The nanobody covers a largely acidic surface of a DUF4219 domain-containing protein from almond (Prunus dulcis). A helix offers small nonpolar patches among charged side chains, and a neighbouring loop exposes both aspartates and backbone groups.

Target sequence: MASEPGTAELRTPVFNGENYEFWSIRMKTILKSHGLWDLVENGFDVSDPKPGKEEEEGSKVAEVEKSTMAEILMKDARALGLIQSAVSDQIFPKILNEETSKGAWDILKQEFRGDK

Starting nanobody: QVQLVESGGGLVQAGGSLRLSCAASGFTSRIYGGYWYRQAPGKEREWVAAISSSEGIIEYADSVKGRFTISRDNAKNTVYLQMNSLKPEDTAVYYCYVFSYRRYWGQGTQVTVSA

Computed backbone of the complex, before any changes:
């Protein structure tokens, strides 16, 4: 059953709907190794610009905020991509509309953590 | 535990300088955006300066431009505010605000500029 050693890729755990706890522990470890678990577990703040003066100074703050958010969104897309690649084609439809890694993770947790 | 600790505030004469530091600890990710705000007695908190990490964008409120310089040390997860040519109008509590994955505020450090 083993493939050739040189063709065995590093295995990402693929969740097929069974053994959620085992899959989630391995996946959390992978996300931690990328520095992404805090992002998946706790999410990121959606930008809500500081209220008050929105004229020139508000525009300056918003520009810095936009640049910062773009970086965070790229990190979240990487985390989301890892989660998406770690589910089977039968599971993927459950998370296909999720735009954040936390959203995707939470759907899987809510649906498949059955041993509460 | 995530914490922001501001330091470097104090009493200084007009025309003097202070350097504020904002050290972030307990973060599992880098700081992406760093900001300084201030609040004078009886006034609303106002923005002072901002710095991003990815594009090198740095912006200042008009009232401090040319006198204040924001900078950062990514290795130390620290944001700085160098304040030169201080005026009594700069008297305020200065707050560090950072955007990592979430937004965090420091507790503030008092800056008092005497005439």
């Amino acid at each position: 059953m083993a493939s050739e050693p040189g063709t065995a890729e590093l295995r990402t755990p693929v969740f097929n709907g069974e053994n959620y706890e085992f899959w989630s522990i391995r996946m959390k470890t992978i996300l931690k190794s990328h520095g992404l678990w805090d992002l998946v577990e706790n999410g990121f703040d959606v930008s809500d610009p500081k209220p008050g003066k929105e004229e020139e100074e508000g525009s300056k703050v918003a520009e810095v905020e936009k640049s910062t958010m773009a970086e965070i969104l790229m990190k979240d897309a990487r985390a989301l991509g890892l989660i998406q690649s770690a589910v089977s084609d039968q599971i993927f439809p459950k998370i296909l509309n999720e735009e954040t890694s936390k959203g995707a993770w939470d759907i899987l947790k809510q649906e498949f953590r059955g041993d509460k | 535990q995530v914490q922001l600790v501001e330091s470097g505030g104090g009493l200084v004469q007009a025309g003097g300088s202070l350097r504020l530091s904002c050290a972030a600890s307990g973060f599992t990710s880098r700081i992406y955006g760093g900001y300084w705000y201030r609040q004078a007695p009886g006034k609303e908190r106002e923005w002072v300066a901002a710095i991003s990490s990815s594009e090198g964008i740095i912006e200042y409120a008009d009232s401090v431009k040319g006198r204040f310089t924001i900078s950062r040390d990514n290795a130390k997860n620290t944001v700085y505010l160098q304040m030169n040519s201080l005026k009594p109008e700069d008297t305020a509590v200065y707050y560090c605000y950072v955007f990592s994955y979430r937004r965090y505020w420091g507790q503030g450090t008092q800056v008092t500029v005497s005439a």

Residues are numbered sequentially along each chain, not by an antibody scheme, and all mutations are in the nanobody. Every structure and every change in binding described here is a computed prediction, not a measurement.

## Variant 1: Ser29 to Pro

Ser29, in CDR1, has no steady contact with the target. With proline there, predicted binding is about the same, and the starting design remains the current lead. The ring only grazes target Asp38, while nanobody Arg30 and Arg102 lose salt bridges at no evident cost.

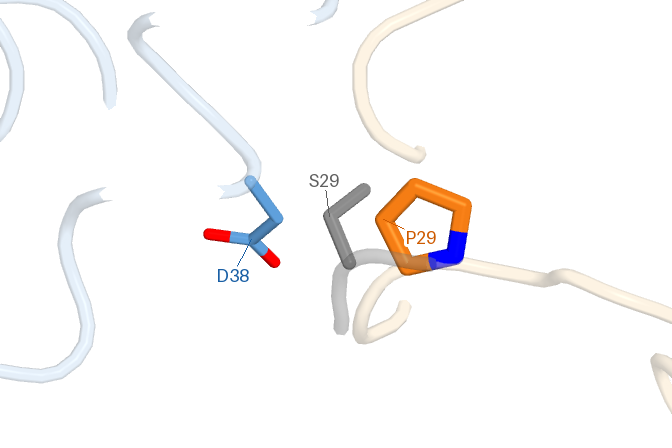
Ser29 to Pro near target Asp38, with the old binder overlaid on the new pose, the old side chain gray, the new one orange and target residues blue. Throughout, dashed lines are the polar contacts of just the one model drawn; the description keeps to bonds found in a majority of the models.

## Variant 2: Gly33 to Arg

Gly33, in CDR1, lightly touches target Thr68. The arginine variant underperforms badly in silico and cannot be placed reliably on the target. There is probably too little room against the helix for a long side chain.

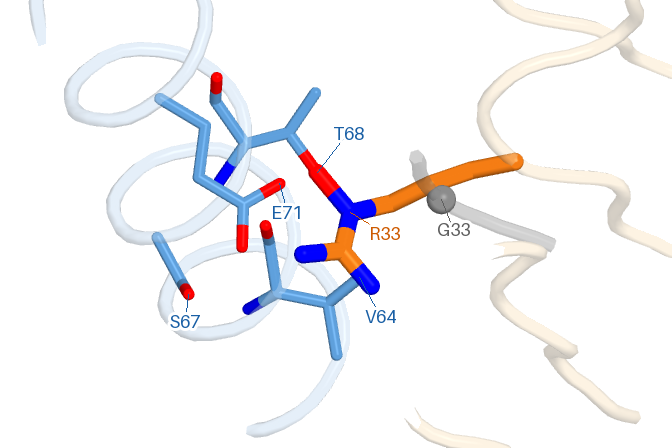
Gly33 to Arg, with target Val64, Ser67, Thr68 and Glu71.

## Variant 3: Arg30 to Tyr, Glu55 to Leu

Arg30 forms a salt bridge with target Glu71, while Glu55 has no lasting partner. The variant performs on a par with the current lead in silico. Tyr30 only brushes the target, and Leu55 rests on target Ser67. Either the bridge matters little or the new contacts offset its loss.

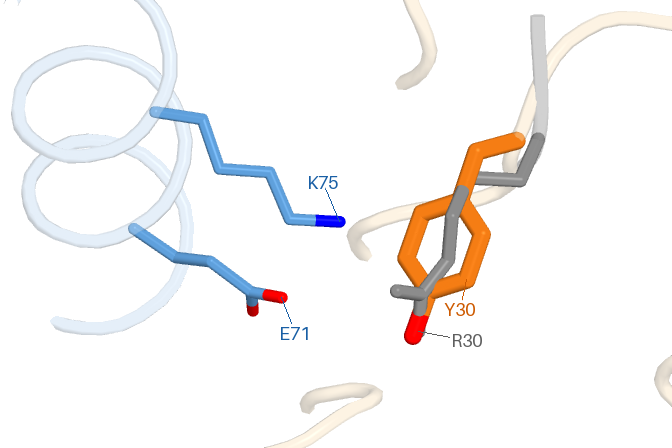
Arg30 to Tyr beside target Glu71 and Lys75, with the old binder overlaid on the new pose.

## Variant 4: Tyr32 to Leu

Tyr32, in CDR1, lies against target Glu71, Ile72 and Lys75. Leucine is predicted to bind more tightly, and this variant becomes the current lead. Leu32 keeps only the nonpolar partner, Ile72, while nanobody Tyr35 and Tyr97 gain contacts with target Glu65. The smaller side chain may let the nanobody settle better against the helix.

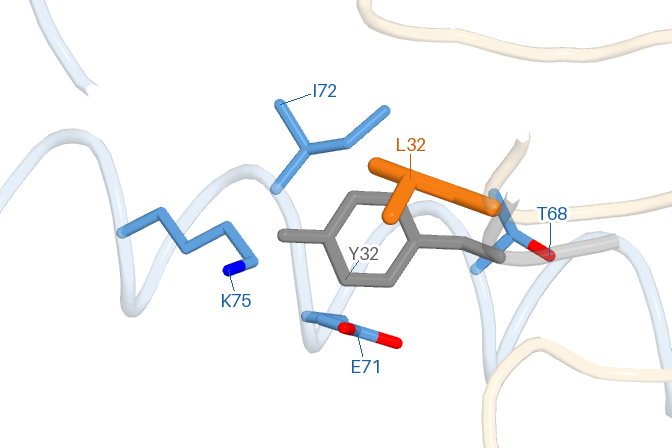
Tyr32 to Leu, with target Thr68, Glu71, Ile72 and Lys75.

## Variant 5: Arg30 to Ser, Arg103 to Glu

Arg30 now just grazes target Glu71. Arg103, in CDR3, forms salt bridges with target Asp45 and Glu65. Predicted binding is far weaker, with no dependable placement. Putting a negative charge between two carboxylates is the likelier cause, though the mutations are not tested separately.

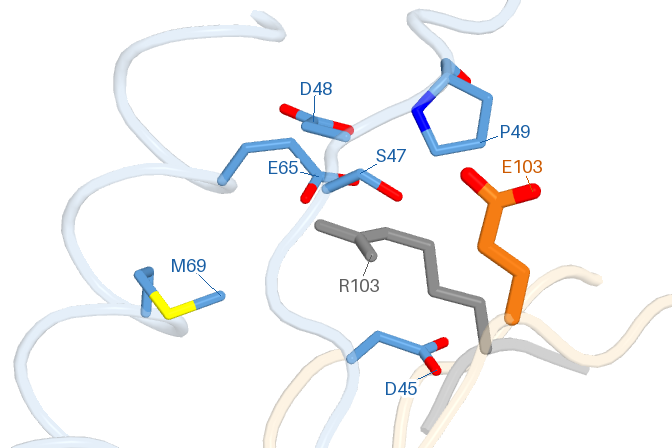
Arg103 to Glu, overlaid on the earlier pose near target Asp45, Asp48 and Glu65.

## Variant 6: Ser52 to Asn, Glu59 to Asn

In CDR2, Ser52 skims target Val64 and Ser67, while Glu59 leans on target Lys60, close to the like-charged Glu63. The pair outperforms the current lead in silico and replaces it. Asn52 hydrogen-bonds to Ser67, and Asn59 to Glu63 and the Lys60 backbone. Neutral amides plausibly add bonds while relieving repulsion, but either mutation could account for the gain.

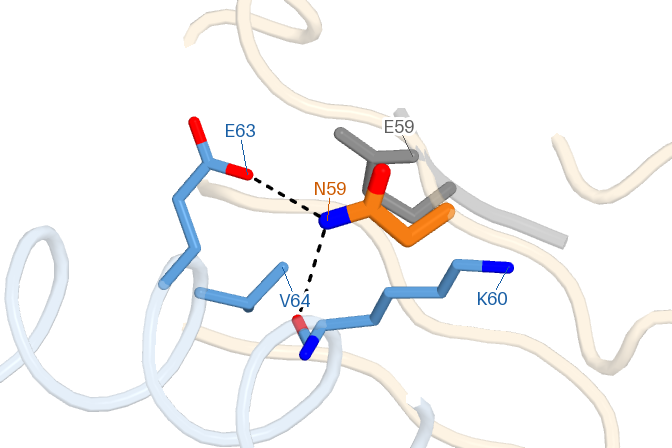
Glu59 to Asn, with target Lys60, Glu63 and Val64.

## Variant 7: Gly33 to His, Asn59 to Asp

Gly33 sits by target Thr68, and Asn59 bonds to target Lys60 and Glu63. This variant is predicted to bind much more weakly, and its position is uncertain. Histidine may crowd the helix, and aspartate would restore a negative charge near Glu63.

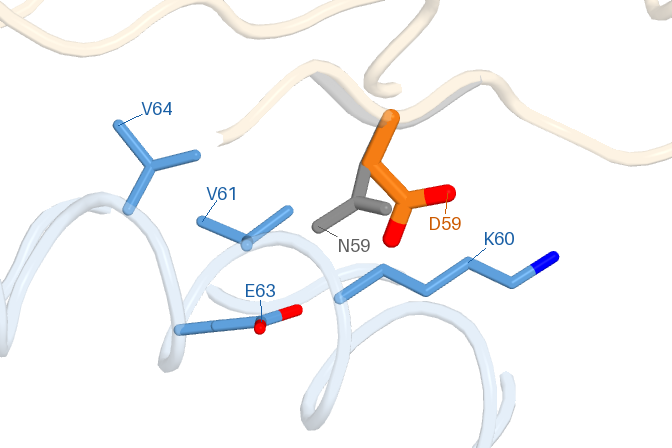
Asn59 to Asp, overlaid on the earlier pose near target Lys60, Glu63 and Val64.

## Variant 8: Ile51 to Tyr, Tyr101 to Arg

Ile51 makes marginal contact with target Val64. Tyr101, in CDR3, nestles among target Asp38, Leu39, Phe44, Ile72 and Lys75, and bonds to the backbone of target Gly35 and Asp45. In silico, the variant underperforms by a wide margin. Tyr51 stays marginal, while Arg101 turns toward target Asn42 and Gly43, leaving Leu39 and Ile72. Losing the ring from this partly nonpolar pocket probably contributes.

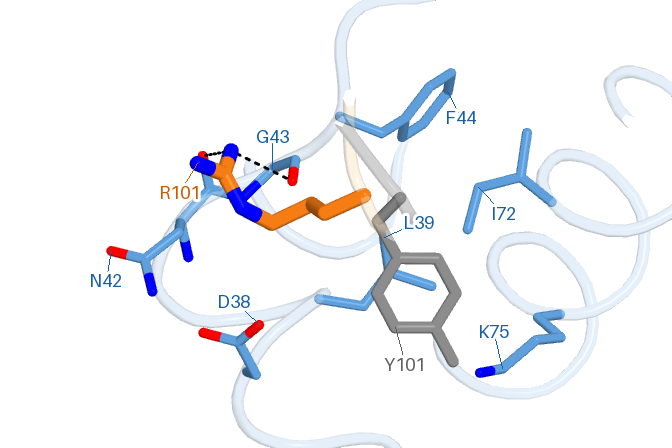
Tyr101 to Arg, with target Leu39, Asn42, Gly43, Phe44 and Ile72.

## Variant 9: Tyr101 to Trp

Tyr101 fills that pocket and bonds to the backbone of target Gly35. Tryptophan leaves predicted binding essentially unchanged, so tyrosine stays. Trp101 touches the same pocket residues without the Gly35 bond, suggesting that an aromatic ring matters more than the hydroxyl.

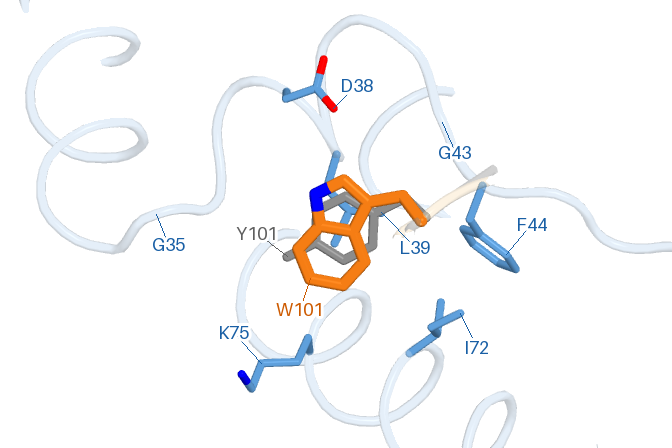
Tyr101 to Trp, with target Gly35, Leu39, Phe44, Ile72 and Lys75.

## Variant 10: Ser54 to Asp

Ser54, in CDR2, makes no persistent contact. The variant matches the current lead in silico. Aspartate finds no partner either, so its charge is presumably too far from the target to matter.

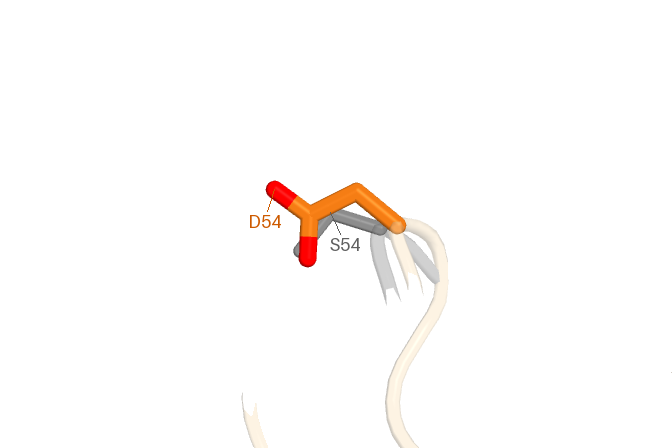
Ser54 to Asp, with no target residue near enough to draw.

## Variant 11: Ser29 to Pro

Ser29 still lacks a steady partner in the current lead. Proline again makes little difference to predicted binding and is not kept. It now rests against target Asp38, a contact that apparently adds little.

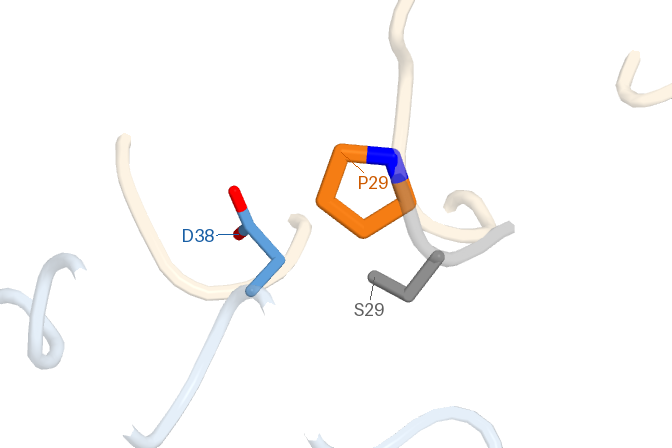
Ser29 to Pro, beside target Asp38.

## Variant 12: Ser53 to Val, Tyr101 to Arg

Ser53 hydrogen-bonds to target Glu71, and Tyr101 occupies its pocket. The combination is predicted to bind more weakly. Val53 touches Glu71 without bonding, Arg101 again abandons target Leu39 and Ile72, and nanobody Arg102 loses its salt bridge to target Asp38. The recurring pattern points to Arg101, although valine may share the cost.

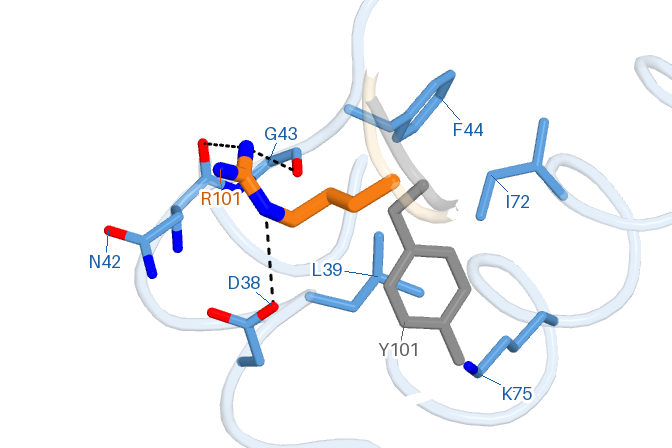
Tyr101 to Arg, with target Asp38, Leu39, Asn42, Gly43 and Ile72.

## Variant 13: Ile57 to His, Arg103 to Val

Ile57 covers target Glu63 and Val64. Arg103 runs along target Asp45, Ser47 and Asp48 and pairs with target Glu65. The variant underperforms severely in silico, with no trustworthy binding geometry. Histidine may suit the nonpolar Val64 poorly, and valine has neither the reach nor the charge of arginine.

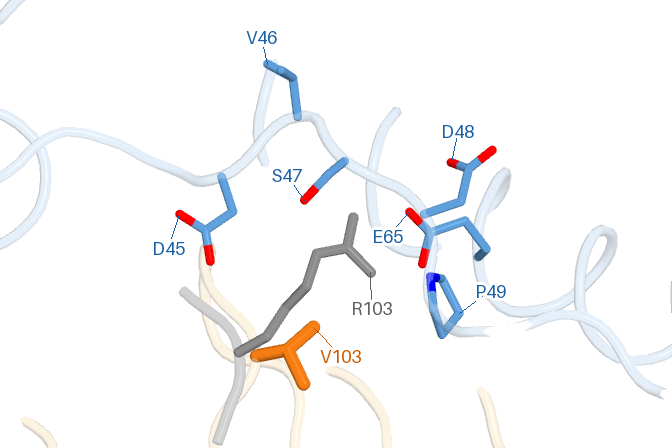
Arg103 to Val, overlaid on the earlier pose near target Asp45, Ser47, Asp48 and Glu65.

## Variant 14: Ile51 to Pro

Ile51 only brushes target Val64. With proline, predicted binding is far weaker and the placement unreliable. So slight a contact cannot explain this; proline may instead distort the strand leading into CDR2.

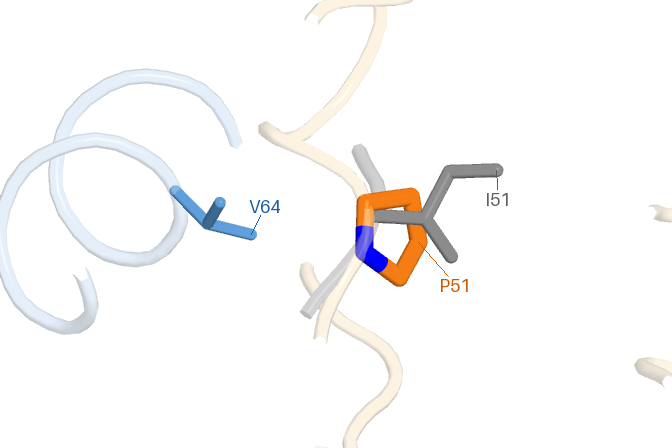
Ile51 to Pro, overlaid on the earlier pose near target Val64.

## Variant 15: Phe99 to Gln

Phe99, in CDR3, contacts target Asp45, Glu65, Thr68, Met69 and Ile72. Glutamine performs about equally in silico and is not adopted. It retains only Thr68 and Ile72, and nanobody Arg103 loses its bridge to Glu65 while gaining a bond to target Ser47. The ring seems less important than its many neighbours imply.

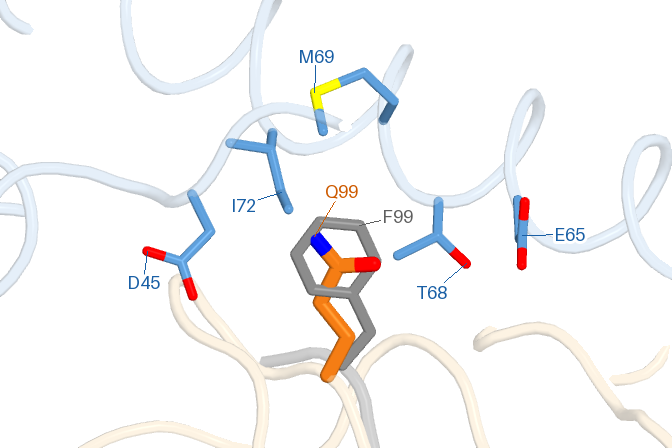
Phe99 to Gln, with target Asp45, Glu65, Thr68, Met69 and Ile72.

## Variant 16: Tyr35 to Arg, Arg103 to Phe

Nanobody Tyr35 rests on target Val64, and Arg103 links the target's loop to its Glu65. The variant is predicted to bind far more weakly. Arg35 forms salt bridges with target Asp48, Glu54 and Glu65, and Phe103 lies along the loop without hydrogen bonds. Nanobody Tyr101 also loses contacts, so the new bridges may come at the expense of the overall fit.

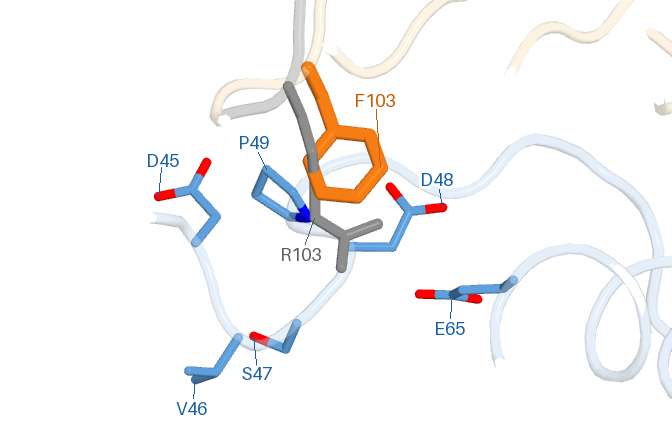
Arg103 to Phe, with target Asp45, Ser47, Asp48, Pro49 and Glu65.

## Variant 17: Tyr97 to Phe

Tyr97, in CDR3, leans against target Pro49. Removing its hydroxyl has no appreciable effect on predicted binding. Phe97 holds no steady contact, which suggests that the Pro49 interaction is dispensable.

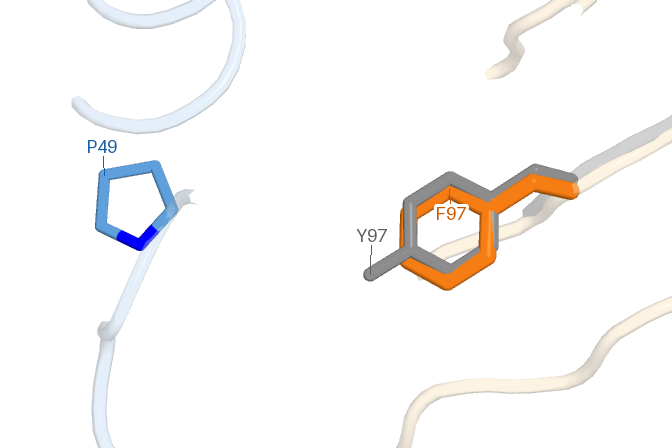
Tyr97 to Phe, near target Pro49.

## Variant 18: Asn59 to Glu, Phe99 to Arg

Asn59 bonds to target Lys60 and Glu63, while Phe99 spans the target's helix and loop. The pair underperforms the current lead in silico. Glu59 loses both hydrogen bonds and again brings like charge near Glu63. Arg99 gains a salt bridge to target Glu65 but leaves target Met69 and Ile72. Either change could be responsible.

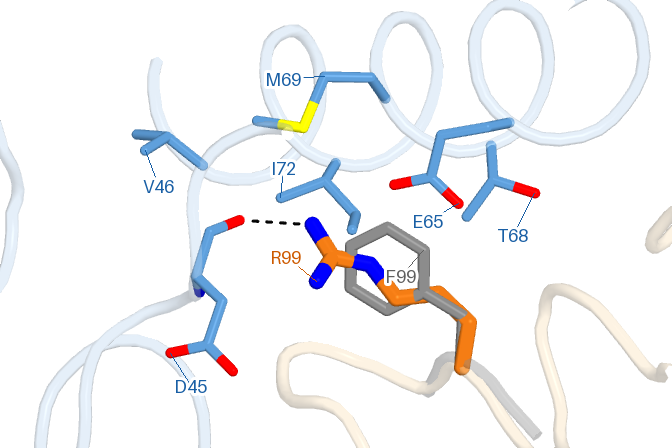
Phe99 to Arg, with target Asp45, Glu65, Thr68, Met69 and Ile72.

## What the target asks of a binder

The best design is variant 6, carrying Tyr32 to Leu, Ser52 to Asn and Glu59 to Asn. It is predicted to bind much more tightly than the starting nanobody, with moderate confidence in the modelled interface.

Final sequence: QVQLVESGGGLVQAGGSLRLSCAASGFTSRILGGYWYRQAPGKEREWVAAINSSEGIINYADSVKGRFTISRDNAKNTVYLQMNSLKPEDTAVYYCYVFSYRRYWGQGTQVTVSA

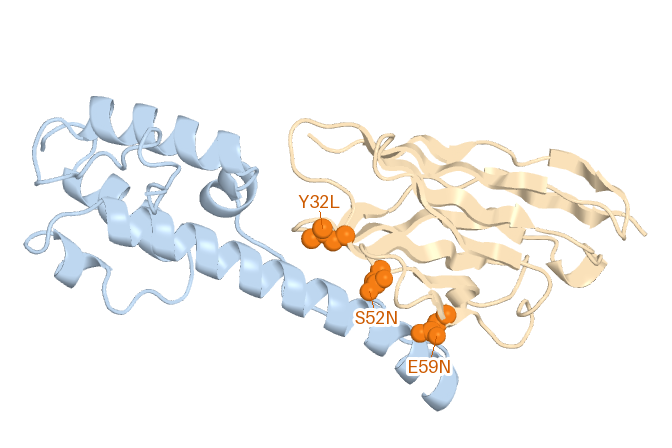
The final complex, with the target pale blue, the nanobody pale orange and side chains that differ from the start as orange spheres.

Along the helix, the predictions favor leucine at nanobody position 32 against target Ile72, and neutral hydrogen-bonding amides at 52 and 59, tested as a pair, facing target Ser67, Lys60 and Glu63. Nanobody Tyr35, Ala50 and Ile57 cover target Val64, with framework Trp47 against target Val61, though none is probed alone.

In CDR3, they favor an aromatic ring at 101 for the pocket of target Leu39, Phe44 and Ile72, and arginine at 103 beside the acidic loop, although the losses at both positions come from paired mutations. Nanobody Arg102 adds a salt bridge to target Asp38. Positions 29, 54, 97 and 99 tolerate some change.

The predictions argue against bulk at nanobody position 33, proline at 51 and, less directly, negative charge at 59 or 103. Even on this acidic surface, no variant that adds an arginine improves predicted binding, so a positive charge appears to help only where its shape also fits.